The binder covers a patch of a WYL domain-containing protein where several strands present hydrophobic side chains and exposed backbone, flanked by loops that carry arginines. It is a 63-residue helical minibinder. None of these designs has been made or assayed, and all structures and binding effects are predictions.

Target sequence: MTGRALEVRYLSRSKSEMHDFILHPQGIVVRYRVTYLLAMAGDYDDVRQFALNRIHSARISEQPGRVNPGFRLQAYVHSGAFGYPMSPEPVVLRARVRPAVAWLLRETPLSESQVLSAEADAGGWYQLEARVPDDRQTQWWLQSMGAEIDVLEPRAWRDAIHRQARQILGQETGEAK

Starting binder: MSEEFEKIIERFRKEMNPEDRRSLDIAMKAVEIGKEQGYSESEQESQLSAVLINWAERKEENR

Modelled complex:
């Protein structure tokens, strides 16, 4: 016995093409200003992410709905499945942070393994190490801290943050490449 | 979903542009399907509350 499905027209992010899906909703999550429908598509069992702002139209279908009995919304969010092919293991984040971020992290640690220096160094930085999920939410949180955080490891994350910053500065000069 | 929460949804919906309304309506359809599958009223309201809060925060930041 099953409920109903959701029939959608979806604009692919990478190809700018409209696709028709029969979706079996499993949950709604909001992450870093984007609302996602988590759903299985058609006969496939994997749960995928559909950004609501890319759904052109949707209606409830009389087709039988499917459930994924092993799917847990909180576990899915915790697993780091959003936006990247994710490692199953946490990543070691090494960074230095300004006092405002250090204050925040003392109240809301990134993880149980967080180590944050008790005092700032001569340059006004607190040292941070923590095992964190390798997911888009973590990366966007780091980006949102701006110049208040200096990511040292993983180097791929540091490089991505710096690349984005250079692109933003290029807009100021008016001669973006 | 409770009657009180439905009134909150409609109040927010009236202030949304057409694109944001479409997104909200899609979320509500998905929650309706989840109700048929046994999701609790509390879970549904939590999910929709996050949608409304996100919209309100974007409105404050955006033009």
């Amino acid at each position: 016995m099953t409920g109903r499905a959701l029939e959608v027209r979806y604009l692919s992010r990478s190809k700018s093409e409209m696709h028709d899906f029969i979706l079996h909703p499993q949950g709604i999550v909001v992450r870093y200003r984007v609302t996602y429908l988590l759903a299985m598509a058609g006969d496939y069992d994997d749960v995928r992410q559909f950004a609501l702002n890319r759904i052109h139209s949707a209606r409830i279908s009389e087709q039988p709905g499917r459930v994924n009995p092993g799917f847990r919304l909180q576990a899915y969010v915790h697993s780091g499945a959003f936006g990247y092919p994710m490692s199953p293991e946490p990543v070691v984040l090494r960074a230095r942070v300004r006092p405002a971020v250090a204050w925040l992290l003392r109240e809301t640690p990134l993880s149980e393994s967080q180590v944050l220096s008790a005092e700032a160094d001569a340059g006004g930085w607190y040292q941070l190490e923590a095992r964190v999920p390798d997911d888009r939410q973590t990366q966007w949180w780091l980006q949102s801290m701006g110049a208040e955080i200096d990511v040292l490891e993983p180097r791929a994350w540091r490089d991505a943050i710096h690349r984005q910053a250079r692109q933003i500065l290029g807009q100021e000069t008016g001669e973006a490449k | 979903m409770s009657e009180e929460f439905e009134k909150i949804i409609e109040r927010f919906r009236k202030e949304m542009n057409p694109e944001d309304r479409r997104s909200l309506d899609i979320a509500m359809k998905a929650v309706e399907i989840g109700k048929e599958q046994g999701y609790s009223e509390s879970e549904q309201e939590s999910q929709l509350s996050a949608v409304l809060i996100n919209w309100a925060e974007r409105k404050e930041e955006n033009r």

At the start, binder helix 2 lies across target L6, P25, L52, I55, A58 and I60, and forms salt bridges with target R4. Helix 3 meets target I28, V30 and R33. Each trial makes one replacement in the binder and is compared with the reference, the best design up to that point.

## Trial 1: S23D

S23D puts a negative charge on helix 2, where the serine rests against target L52. Computed binding goes down sharply. The variant has no reliable pose, so the cause is uncertain, but a carboxylate probably loses hydration beside leucine with nothing to compensate.

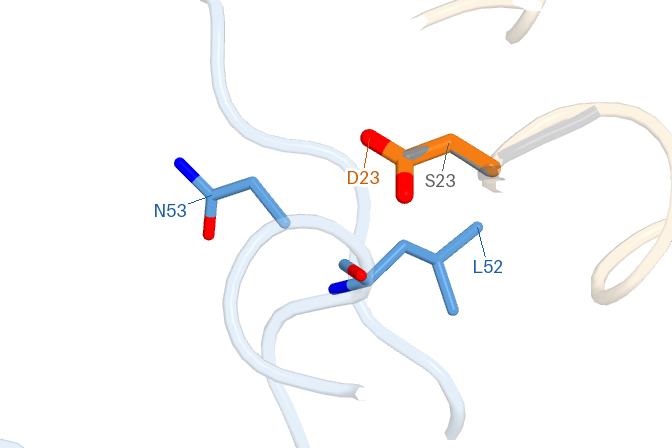
S23D laid onto the reference pose near target L52 and N53, with the old side chain gray, the new one orange and target residues blue. Throughout, dashed lines are the polar contacts of just the one model drawn; some don't hold up in repeat predictions, and the text doesn't count them.

## Trial 2: E61Q

Binder E61, on helix 3, forms a salt bridge with target R33, and E61Q makes it a neutral amide. The replacement is expected to hurt. The binder can no longer be placed with confidence. Since size hardly changes, the missing charge is the likely cause.

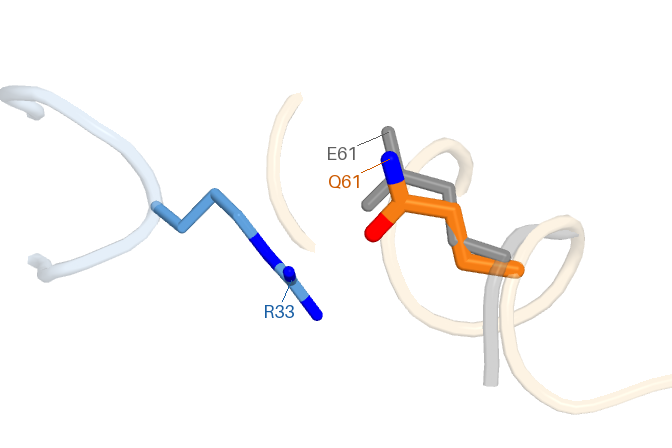
E61Q laid onto the reference pose beside target R33.

## Trial 3: K29Q

K29Q shortens and neutralizes a helix 2 lysine that lies against target L6, A58, R59 and I60. Computed binding is about the same, and the reference stays. Glutamine keeps target L6 and I60, while binder E36 gains packing against target R4. The lysine's charge appears dispensable.

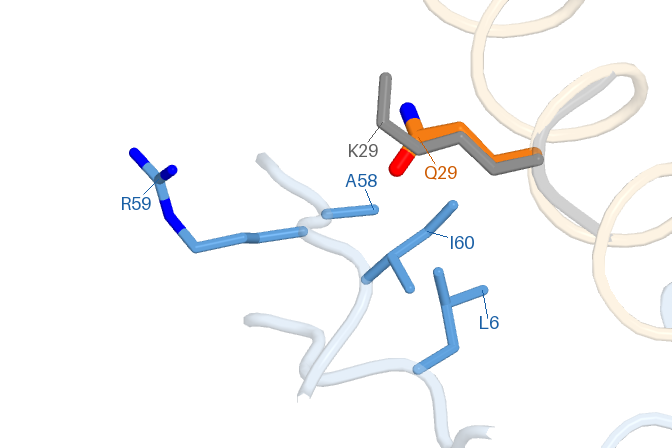
K29Q among target L6, A58, R59 and I60.

## Trial 4: A30I

A30I enlarges a helix 2 alanine that touches target P25. Computed binding goes up by a large margin, and A30I is carried forward in the new reference.

Isoleucine reaches target I28 and L37, probably filling hydrophobic space that a methyl group leaves empty. The pose shifts, and binder Q37 gains a hydrogen bond to the backbone of target P25. Binder S23, K29 and I33 lose contact with target L52, R59 and A5, respectively.

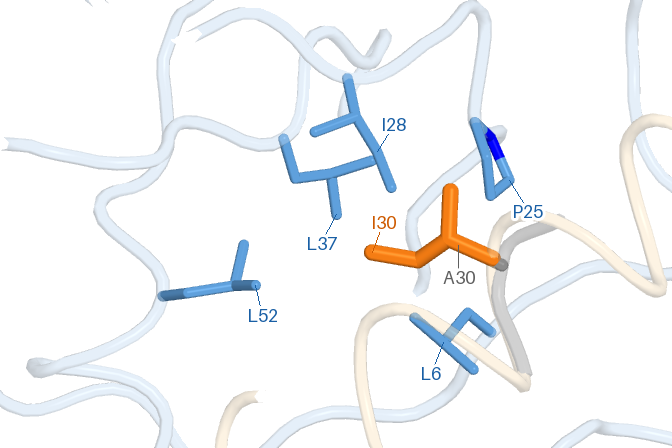
A30I near target P25, I28 and L37, with the earlier binder laid onto the variant's pose.

## Trial 5: Q47H

On helix 3, binder Q47 hydrogen-bonds to the backbone of target I28 and packs against target I28 and L73. Q47H exchanges its amide for an imidazole ring. This is expected to hurt badly, and no dependable pose emerges. Histidine can form hydrogen bonds, but its rigid ring may not reproduce glutamine's geometry.

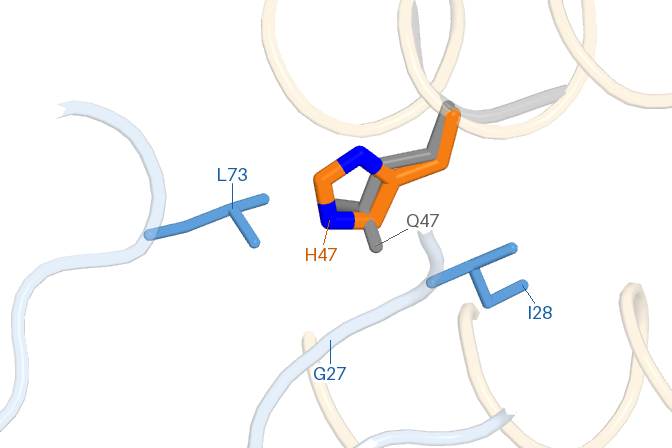
Q47H laid onto the reference pose near target G27, I28 and L73.

## Trial 6: R22W

R22W places a bulky aromatic on helix 2, where the arginine now only grazes target I55 and H56. Computed binding goes down steeply, and the binder's placement becomes uncertain. The arginine's faint contacts do not explain so large a loss.

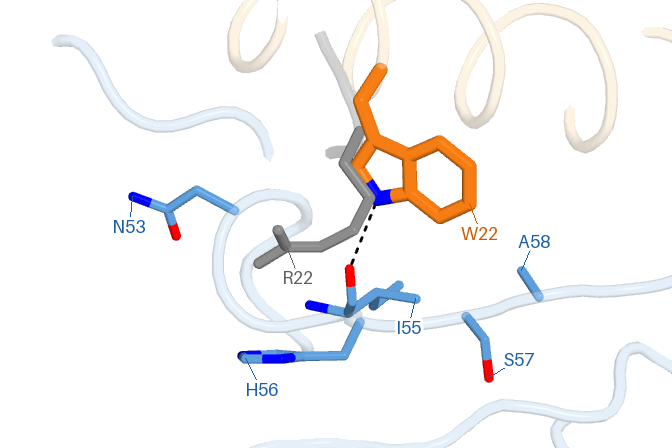
R22W beside target N53, I55 and H56.

## Trial 7: Q47I

Q47I puts a nonpolar side chain in place of the glutamine bonded to the backbone of target I28. Computed binding goes down a long way.

Isoleucine still touches target I28, but its side chain cannot make the hydrogen bond. The pose shifts, and binder Q37 and Y39 lose their bonds to the backbone of target P25 and Q26. The glutamine thus seems to hold a row of polar contacts in register.

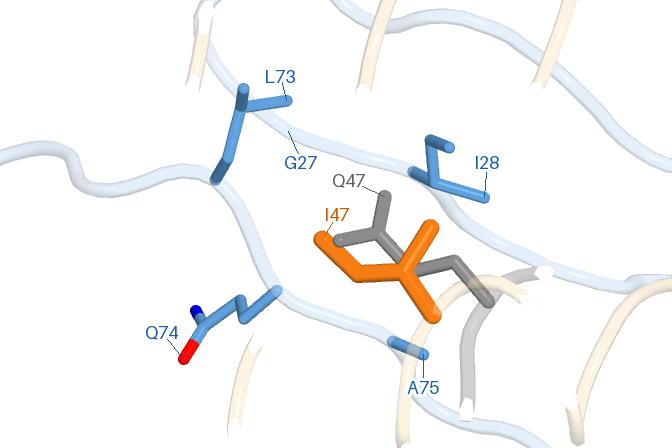
Q47I with target G27, I28 and L73.

## Trial 8: A50V

Binder A50, on helix 3, sits against target V30, and A50V adds two methyl groups. The replacement is expected to hurt. Valine touches the same target residue, the pose shifts, and binder E36 gains packing against target R4. Branching so near the backbone may crowd the site or suit the helix poorly, without reaching any new partner.

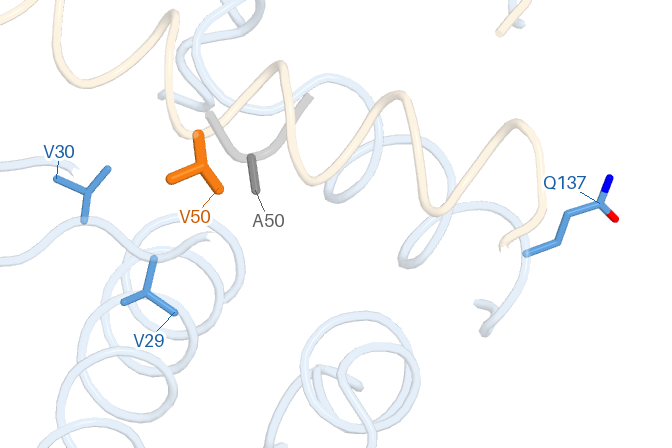
A50V near target V29, V30 and Q137.

## Trial 9: Q47F

Q47F brings a phenyl ring to the site where glutamine contacts target L73 and the backbone of target I28. Computed binding goes down heavily, leaving no trustworthy pose. Histidine, isoleucine and phenylalanine all fare poorly here, which suggests that the site needs a flexible amide more than bulk.

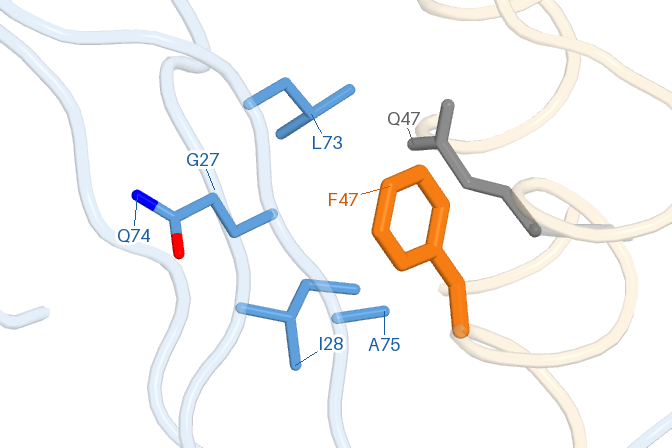
Q47F beside target G27, I28 and L73.

## Trial 10: I33V

Binder I33, on helix 2, nestles among target R4, L6, P25 and I60. I33V shortens it by one carbon. This is expected to hurt severely. The variant's contacts cannot be assigned reliably, but valine may be too small to fill the space between these residues.

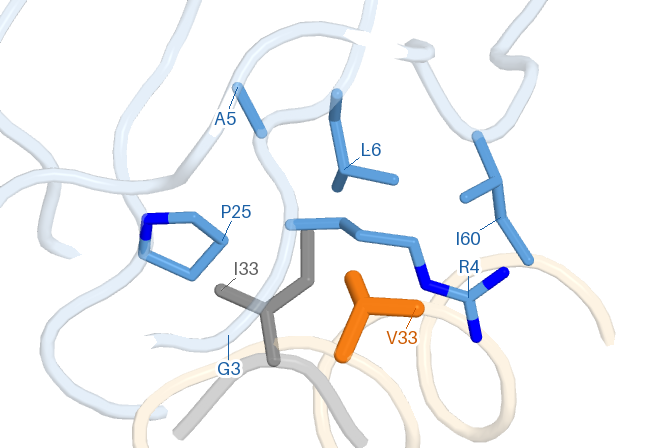
I33V among target R4, L6, P25 and I60.

## Trial 11: Q37V

Q37V replaces a helix 2 glutamine that hydrogen-bonds to the backbone of target P25 and touches target V67. Computed binding goes down sharply, and the pose is left unresolved. Valine is shorter and has no amide, so loss of the backbone bond is a plausible cause.

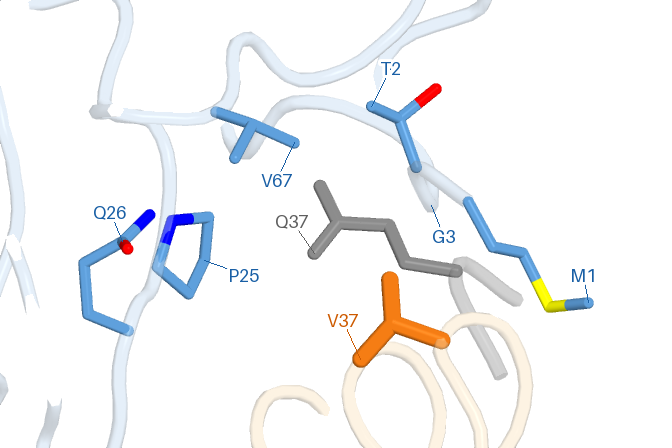
Q37V near target P25, Q26 and V67.

## Trial 12: E61D

E61D shortens the acidic side chain that packs against target R33 and pairs with its charge. Computed binding is essentially unchanged, so the reference keeps glutamate. Aspartate retains the salt bridge without the packing. Together with E61Q, this suggests that charge matters more here than length.

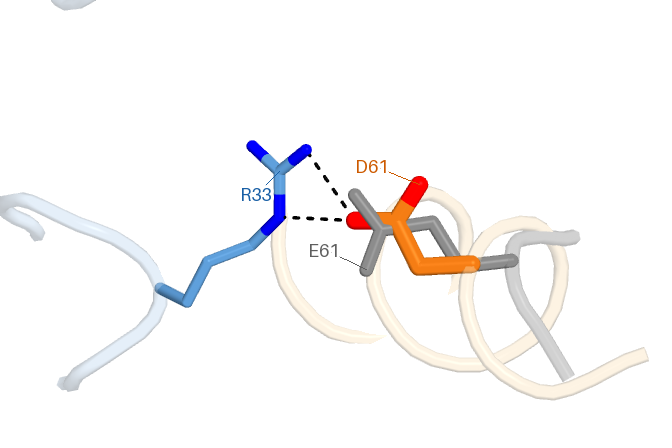
E61D beside target R33, with the earlier binder laid onto the variant's pose.

## Trial 13: E4P

E4P introduces proline near the start of helix 1, where the glutamate has no consistent contact with the target. It is expected neither to help nor to hurt, and is not kept. The pose shifts, and proline just brushes target T108. The first turn of a helix often accommodates proline, which may explain the tolerance.

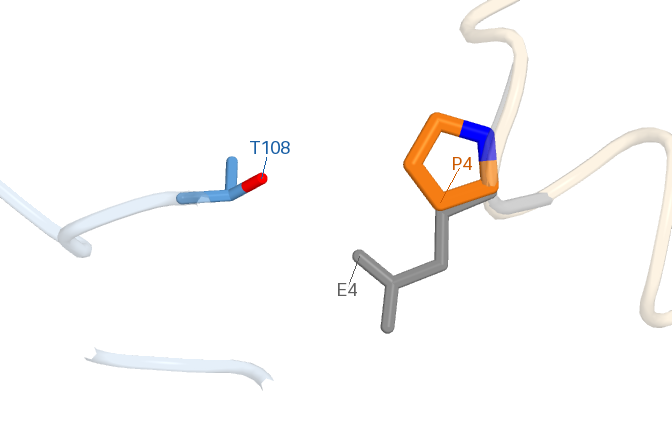
E4P near target T108, with the earlier binder laid onto the variant's pose.

## Trial 14: I33Y

I33Y puts a phenol ring where isoleucine meets target R4, L6, P25 and I60. Computed binding goes down greatly, with no convincing bound arrangement. Both the smaller valine and the larger tyrosine are costly, so this site probably demands a close match in shape.

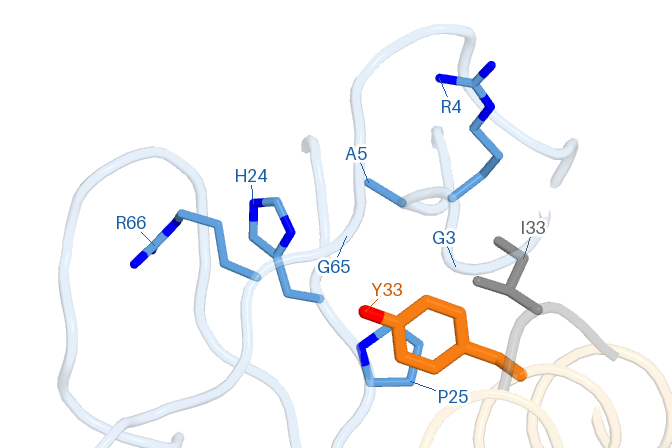
I33Y near target R4, H24, P25 and R66.

## Trial 15: Y39W

Binder Y39, in the loop between helices 2 and 3, hydrogen-bonds to the backbone of target Q26. Y39W substitutes a larger aromatic. The replacement is expected to help, and it joins A30I in the reference.

Tryptophan gives up that hydrogen bond and lies against target G27. Glycine leaves the strand's backbone exposed, and covering it with a broad, flat ring apparently outweighs the lost bond.

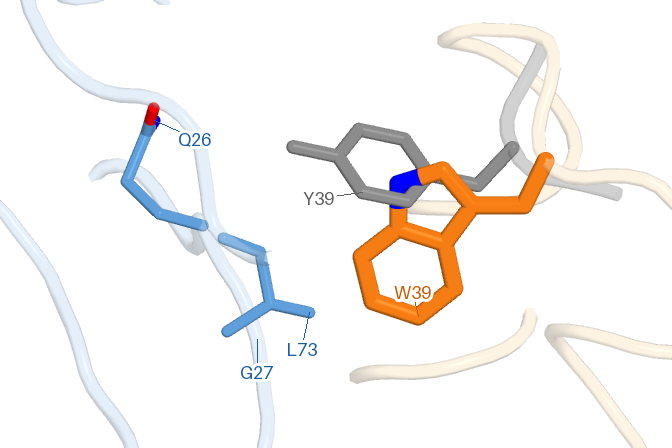
Y39W with target Q26, G27 and L73.

## Trial 16: I26M

I26M swaps a branched helix 2 side chain, seated against target I55 and A58, for a flexible, unbranched one. Computed binding goes down by a wide margin.

Methionine keeps both partners. Binder R22 gains a hydrogen bond to the backbone of target H56, while binder K29 loses target L6. These changes do not account for the size of the loss, though the more rigid isoleucine may fit better.

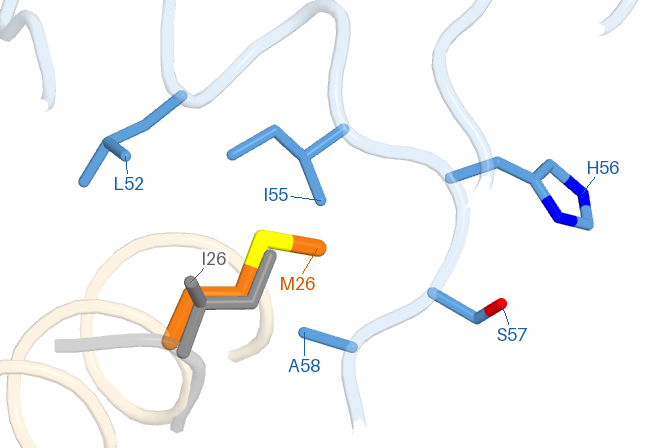
I26M beside target I55, H56 and A58.

## Trial 17: W39S

W39S exchanges the ring that covers target G27 for a small polar side chain. Computed binding goes down.

Serine makes no lasting target contact. Binder Q37 loses its bond to the backbone of target P25, and binder Q47 its packing against target I28. Binder I8 and I53 pick up target E107 and V101, respectively, but evidently do not compensate. A large ring in this loop probably steadies its neighbours along the target strand.

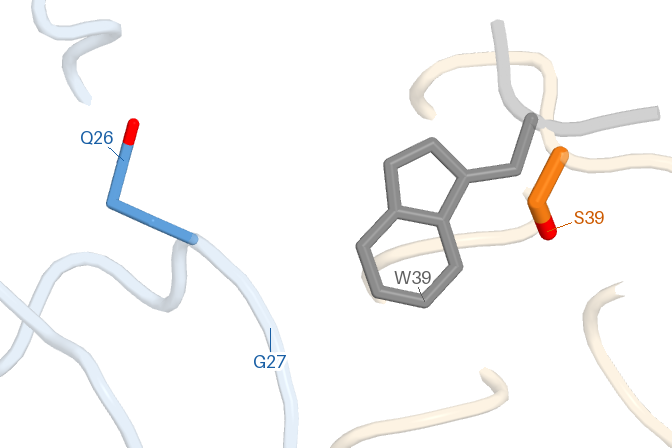
W39S next to target Q26 and G27.

## Trial 18: K29R

K29R keeps the positive charge of the lysine that now rests on target L6, A58 and I60. It is expected to hurt a great deal. The pose shifts, and arginine retains only target I60. Glutamine is tolerated here in the starting design, so the bulky guanidinium group is the likely problem.

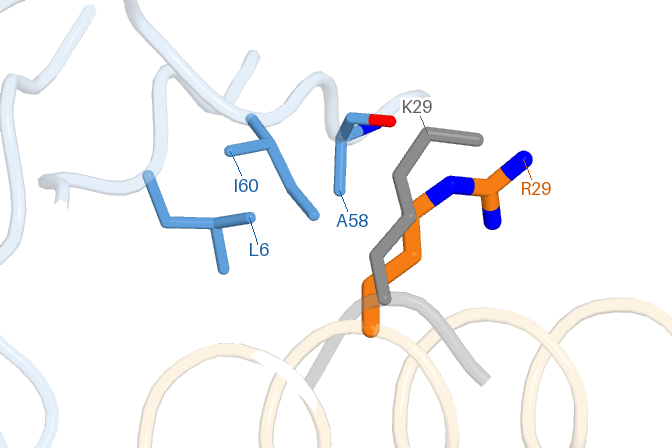
K29R with target L6, A58 and I60.

## Trial 19: A50L

A50L lengthens the helix 3 alanine, which in this reference only skims target V30. Computed binding goes up, and the replacement is kept.

Leucine reaches S144 on a target helix. It branches farther from the backbone than valine and suits helices better, which may let it span the gap without crowding. The comparison is imperfect because the valine variant lacks Y39W.

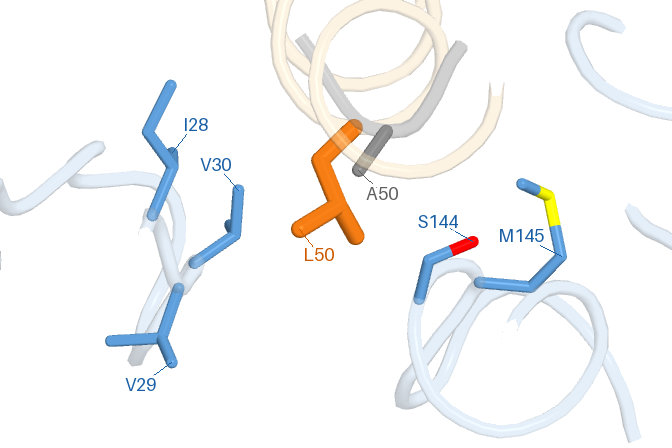
A50L among target V30, S144 and M145.

## The resulting design

The best design overall carries A30I, Y39W and A50L. Its computed binding is far above that of the start, and its interface is predicted with confidence.

Final binder: MSEEFEKIIERFRKEMNPEDRRSLDIAMKIVEIGKEQGWSESEQESQLSLVLINWAERKEENR

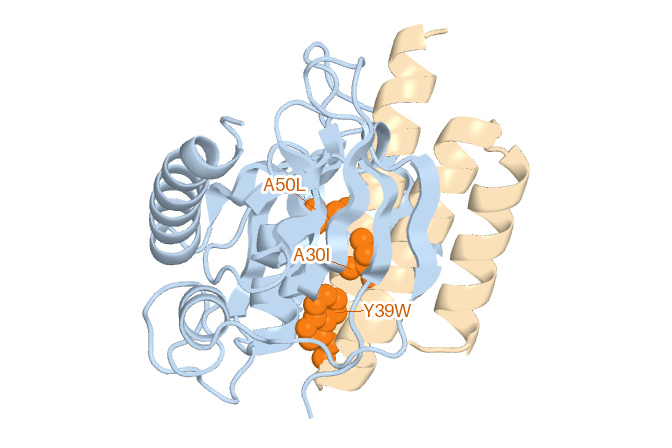
The whole final complex, with the target pale blue, the binder pale orange and side chains that differ from the start as orange spheres.

The modelled interface also takes in target helices. Binder R11 forms a salt bridge with target E107, binder F12 meets target W103, and helix 3 contacts target L104, Q137, W140, W141, S144 and M145. Apart from position 50, the binder residues making these contacts are not varied in the trials.

## What the target wants from a binder

The predictions favor closely fitted aliphatic side chains on helix 2, with isoleucine at binder positions 26, 30 and 33 against the hydrophobic strands. They favor glutamines at binder positions 37 and 47 to bond with the backbone of target P25 and I28, and tryptophan at 39 to cover target G27 between them. On helix 3, they prefer leucine at 50, reaching target S144, and either acidic residue at 61, facing target R33. Binder position 29 accepts lysine or glutamine.

The same predictions argue against methionine at binder position 26, valine or tyrosine at 33, removing the amides at 37 or 47, serine at 39, valine at 50 and a neutral amide at 61. Elsewhere on helix 2, tryptophan at 22, aspartate at 23 and arginine at 29 are each expected to hurt greatly.